# Side-chain edits to a minibinder against a Deinococcus VVA0879 family protein

The target was a VVA0879 family protein from Deinococcus.

Target sequence: MSAAQERSVLRVITHAEWLAEAERLFGERGRDWPFRCVSCGGVQTGADFVALGMTPEQAAARVAMSCIGRWATDRGCDWTLGGLIGLHRVVVVFEDGRRQPVFEFATPDNAPAADHQVIGKRRVAP

Starting binder sequence: GEDEALDRYIRFMGFEKLSPRQRDRFIAIRASDMAEDIYYMYRNGELSPEQARALLEELFEKNKGILTEEEKELFRSLIERVQ

Every structure and binding effect described here was a computational prediction, not a measurement.

## Round 1: E2D

Grafting E2D onto the starting binder left its predicted grip about the same. Both acids lay against target P56 from helix 1, so the shorter side chain apparently sufficed. E2 was retained.

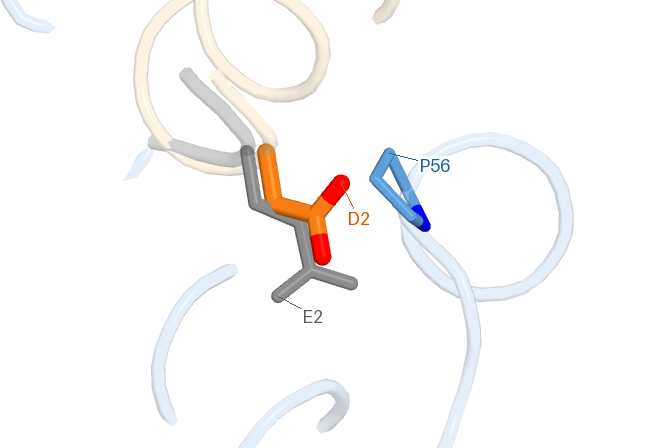
E2D beside target P56, with the old side chain gray, the new one orange and target residues blue. The close-ups each come from a single predicted structure, whose polar contacts are dashed; the text goes by what most predictions agree on, which may be fewer bonds.

## Round 2: D7W, M13V

After D7W and M13V, the binder showed a predicted loss in affinity. In helix 1, D7 had formed a salt bridge with target R29 and hydrogen bonds to the G30 and R31 backbone. Tryptophan instead reached target G46, V50, P56, A59 and A60, and the pose shifted. In the following loop, valine exchanged methionine's contacts with target W18, A64 and V102 for F94. Either change could have been responsible, and both were dropped.

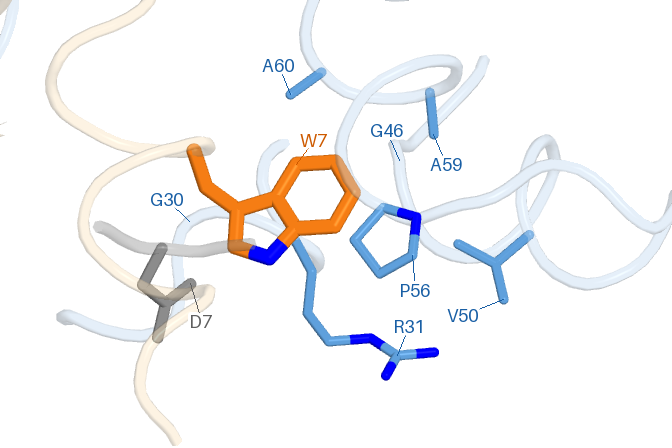
D7W near target R31, V50 and P56, with the old binder laid onto the new pose.

## Round 3: D7P, Y9L, F26L, L55T

The binder with D7P, Y9L, F26L and L55T was predicted to outbind the starting design. Proline still touched target R29 and R31 but gave up aspartate's polar bonds, which thus appeared dispensable. L9 kept tyrosine's contacts with target P56 and E57, and L26, in helix 2, kept phenylalanine's with E57, A60 and A61. In helix 3, L55 had only grazed target L84, and threonine made no lasting contact. The contacts did not explain the gain, and this variant became the working design.

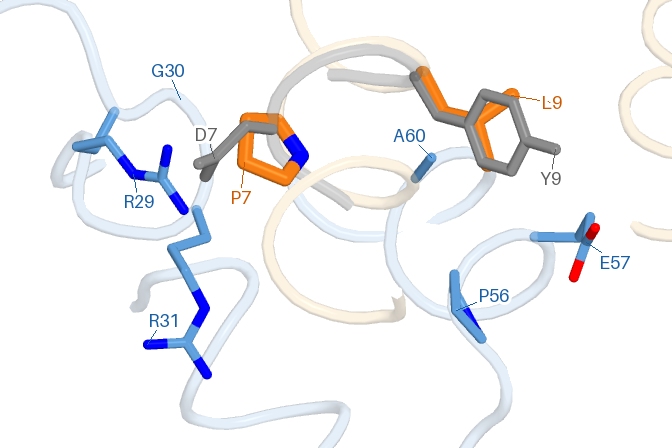
D7P and Y9L near target R29, R31, P56 and E57.

## Round 4: A5E

On this prediction, A5E made binding stronger. Glutamate kept alanine's contact with target P56 but brought a like charge close to E57, ordinarily a penalty. Binder L9 gained contact with target A60 and binder R25 with target E57, so the benefit may have been indirect. The edit was carried forward.

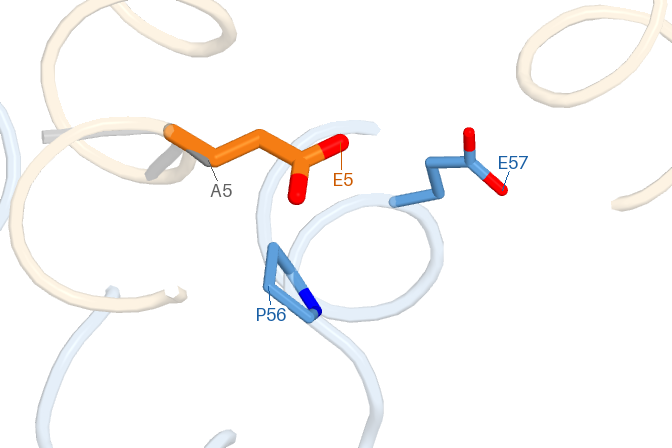
A5E beside target P56 and E57.

## Round 5: L9I, L26W, Y40W, N44E

The predicted effect of L9I, L26W, Y40W and N44E was much weaker binding. I9 preserved leucine's contacts, while the bulky W26 left target E57 for A60 and M65. Further along helix 2, W40 lost tyrosine's contact with target R122, and E44 approached target D78, possibly repelling it. No single cause could be isolated, and none of the edits was kept.

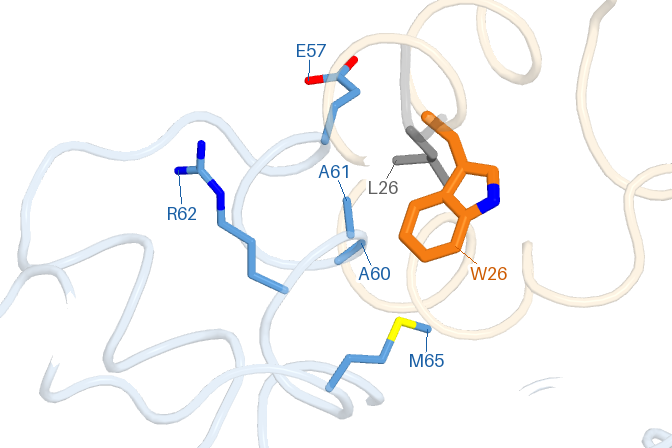
L26W near target E57, A60, A61 and M65.

## Round 6: M13L, L47I

Grafting M13L and L47I onto the working design improved its predicted grip. Leucine occupied the same hydrophobic patch as methionine, formed by target W18, V92, F94 and V102, and may have fitted it with less flexibility to lose. In the loop after helix 2, I47 reached target L84, whereas L47 had made no persistent contact. Either could have helped, and both were kept.

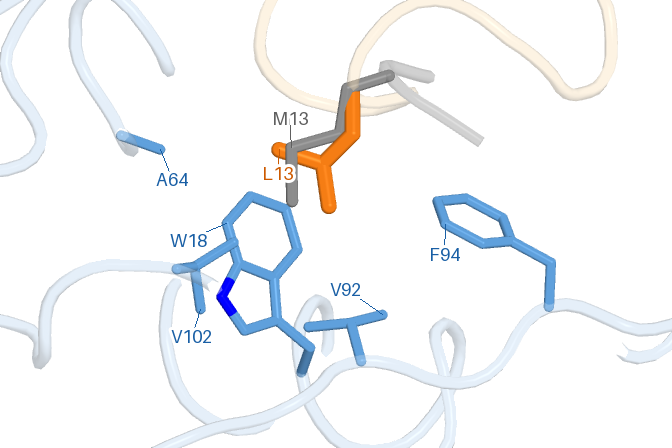
M13L among target W18, V92, F94 and V102.

## Round 7: F12E

After F12E, the binder showed a predicted gain in affinity. This loop phenylalanine had only brushed target H15 and F94, and glutamate merely brushed H15. Nearby, binder L13 gained contact with target Q100, and the backbone of binder G14 hydrogen-bonded to target R98. Replacing a little-used aromatic ring may have let the loop settle differently. The edit joined the working design.

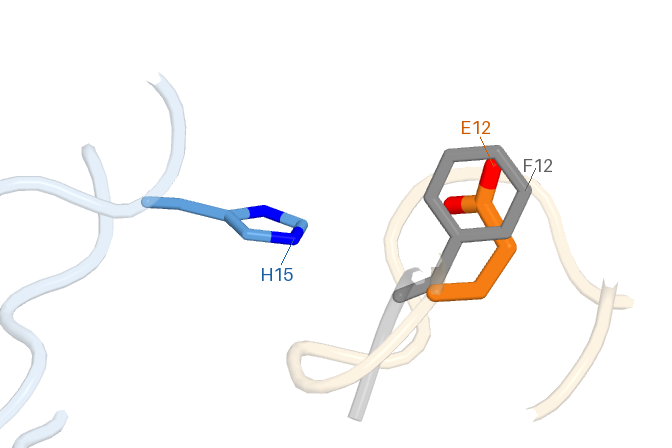
F12E beside target H15.

## Round 8: L6I, Q22I

The binder with L6I and Q22I was predicted to underperform the working design. In helix 1, L6 had nestled among target R31, G46, P56, A59 and A60. Isoleucine, which branches closer to the backbone, reached V50 but lost G46 and the alanines. In helix 2, I22 could not reproduce glutamine's hydrogen bond to target E57. Either loss might have mattered, and both edits were discarded.

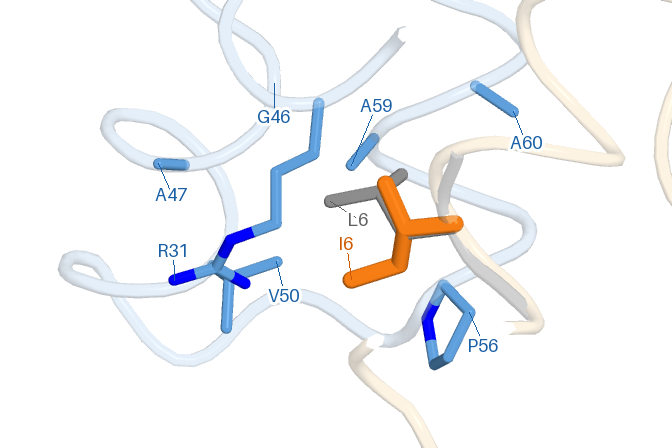
L6I among target R31, G46, V50, P56, A59 and A60.

## Round 9: R11E, I29F

On this prediction, R11E and I29F made binding much weaker. No reliable pose emerged, leaving only the old contacts to interpret. R11, ending helix 1, had formed a salt bridge with target E23, which glutamate would probably repel. I29 had rested against target E57, Q58 and A61, where a ring might not fit. Neither edit was kept.

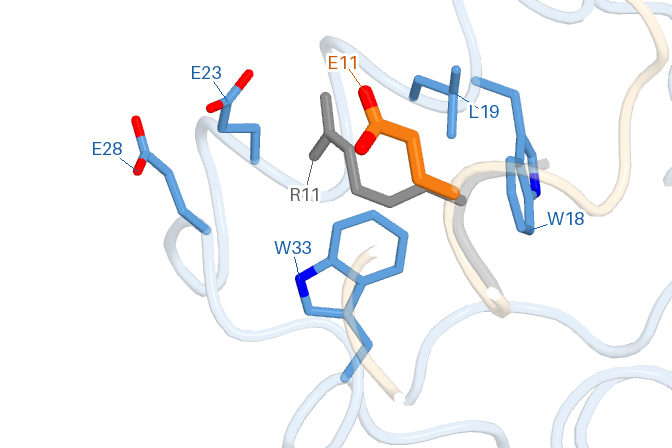
R11E near target L19, E23, E28 and W33.

## Round 10: L6Y

The computed effect of L6Y was much weaker binding. Tyrosine added hydrogen bonds to the backbone of target G46 and A47 but, like isoleucine, lost A59 and A60. Binder L9 also parted from target A60, and binder I10 from target W33. Leucine's close fit apparently mattered more than extra hydrogen bonds, and L6 stayed.

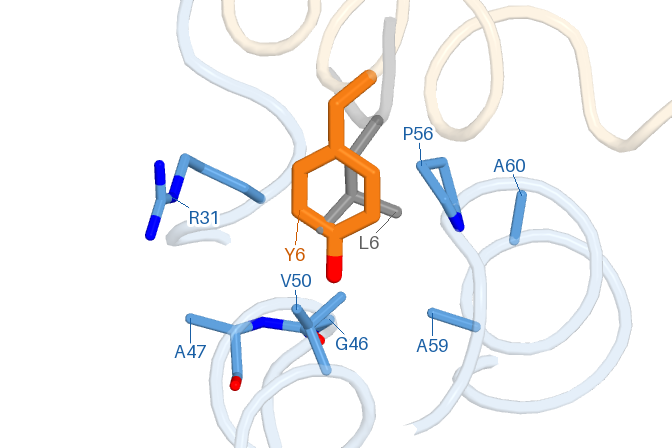
L6Y near target G46, A47, A59 and A60.

## Round 11: D33Y

Grafting D33Y onto the working design greatly loosened its predicted grip, and the complex could not be modelled with confidence. In helix 2, D33 had paired with target R62, touched W71 and hydrogen-bonded through its backbone to R70. This basic site probably favored a small acid over a large neutral ring. D33 was retained.

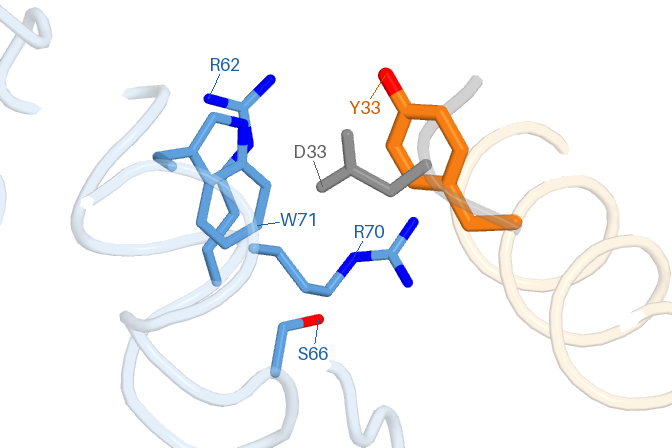
D33Y near target R62, R70 and W71.

## Round 12: E16S

After E16S, the binder showed approximate parity in predicted affinity with the working design. The loop glutamate had only skimmed target H15, F94, E95 and R98, and serine made no lasting contact. Little seemed to depend on this side chain, and E16 stayed.

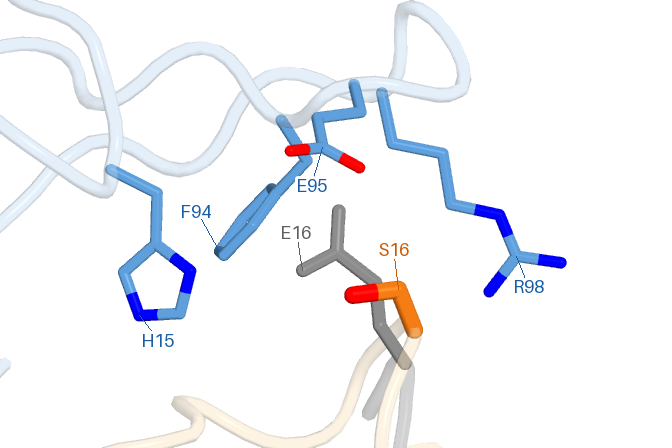
E16S near target H15, F94, E95 and R98.

## Round 13: L13V, I29E, Y40I, E46Y

The binder with L13V, I29E, Y40I and E46Y was predicted to fall far short of the working design. Its placement was unresolved. Valine may have been too short for the patch around target W18, consistent with round 2, and E29 would have put an acid beside target E57. Y40 had leaned on target R123, whereas loop residue E46 had hardly engaged the target. The effects were inseparable, and all were dropped.

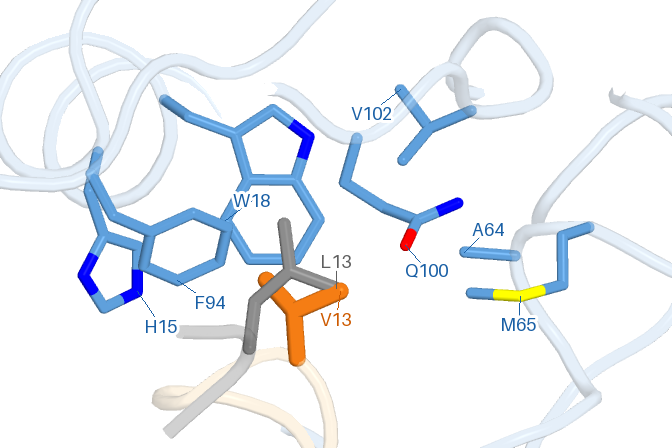
L13V near target W18, F94, Q100 and V102.

## Round 14: E5M, Y40E

On this prediction, E5M and Y40E made binding weaker. Methionine kept the contact with target P56 and removed the like charge near E57. E40 lost tyrosine's contact with target R123 and formed no salt bridge in its place. A ring lying against that arginine may have served better than an opposite charge, although E5M could also have contributed. Neither was kept.

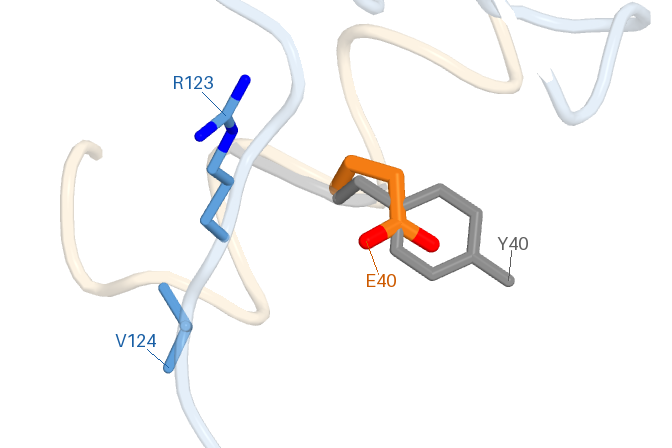
Y40E near target R123 and V124.

## Round 15: R30E, D33N, Y40E, E46K

The predicted effect of R30E, D33N, Y40E and E46K was much weaker binding. No dependable complex was obtained. In helix 2, R30 had lain against target M65 and hydrogen-bonded to Q100 and the A61 backbone, a donor role glutamate could not fill. N33 lacked the charge to pair with target R62. These were plausible causes, but the changes at binder positions 40 and 46 could not be excluded. All were discarded.

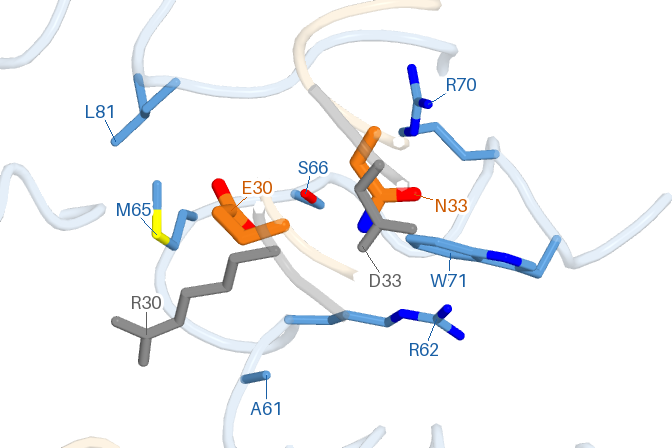
R30E and D33N near target A61, R62, M65 and R70.

## Round 16: E5V, I10N, R25Y, D33H

Grafting E5V, I10N, R25Y and D33H onto the working design sharply loosened its predicted grip, leaving the pose uncertain. I10 had sat among target G30, W33, A60 and V63, a largely nonpolar site probably ill suited to asparagine. Histidine again removed the acid facing target R62. E5 had touched target P56, and R25 had only grazed target E57. No edit was isolated, and none was kept.

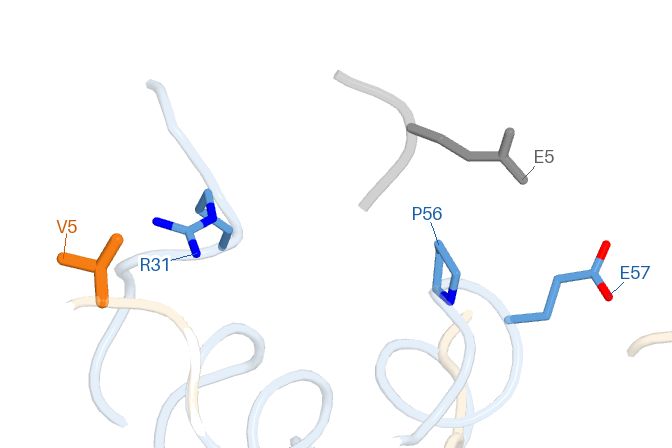
E5V near target R31, P56 and E57, with the variant laid onto the earlier design's pose.

## Round 17: M34E

After M34E, the binder showed a predicted loss in affinity. From helix 2, methionine had covered target G82 and G83, while glutamate made no sustained contact. This glycine-rich loop offered no complementary charge and probably suited a flexible nonpolar side chain. M34 stayed.

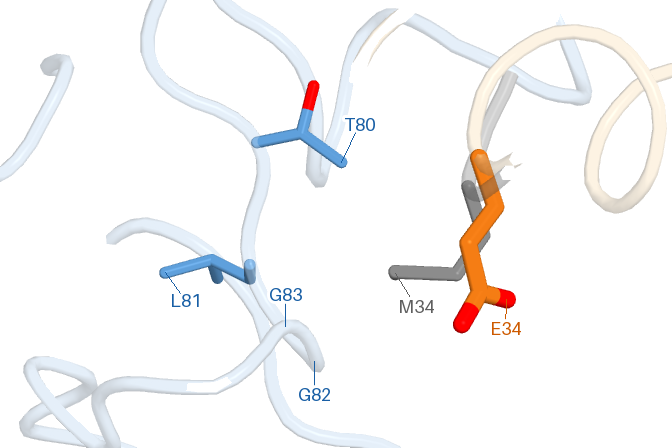
M34E beside target G82 and G83.

## Round 18: R11I

The binder with R11I was predicted to underperform the working design by a wide margin. Isoleucine still touched target L19 and W33 but lost the salt bridge to E23 and the hydrogen bonds to H15 and the E28 backbone. Nonpolar contact alone appeared insufficient, consistent with round 9. R11 was retained.

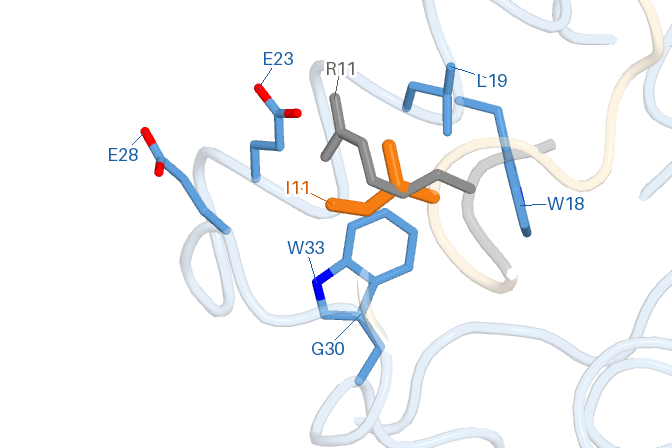
R11I near target L19, E23, E28 and W33.

## Final design and target preferences

The best design came from round 7 and carried A5E, D7P, Y9L, F12E, M13L, F26L, L47I and L55T. It was predicted to bind far better than the starting design, with a confidently modelled interface.

Final binder sequence: GEDEELPRLIRELGFEKLSPRQRDRLIAIRASDMAEDIYYMYRNGEISPEQARATLEELFEKNKGILTEEEKELFRSLIERVQ

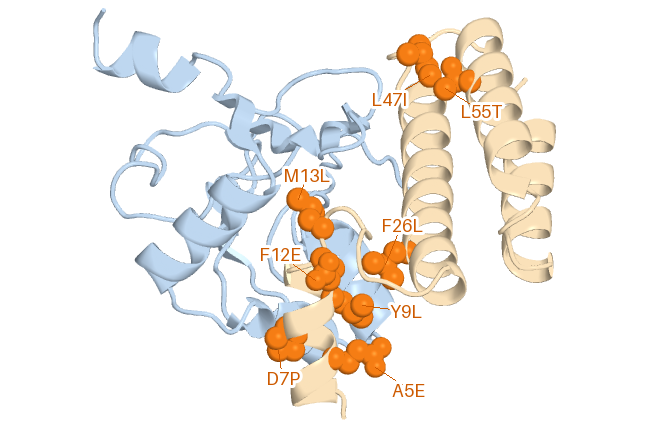
The final complex, with the target pale blue, the binder pale orange and side chains differing from the start as orange spheres.

The predictions favored a binder that combined closely fitted nonpolar side chains with specific charge pairs. Single edits gave the clearest support for L6 against target A59 and A60, R11 beside target E23, D33 beside target R62, and M34 over target G82 and G83. Glutamate was preferred to alanine at binder position 5 and to phenylalanine at position 12, perhaps indirectly, while positions 2 and 16 tolerated the smaller residues tried.

Combined edits gave more tentative support for binder I10 against target W33 and V63, L13 in the target's W18 patch, I29 and hydrogen-bonding R30 near target A61, Y40 against target R123, and I47 against target L84. The predictions argued against putting a bulky ring at binder position 6, removing the charge at 11 or 33, or placing an acid at 34.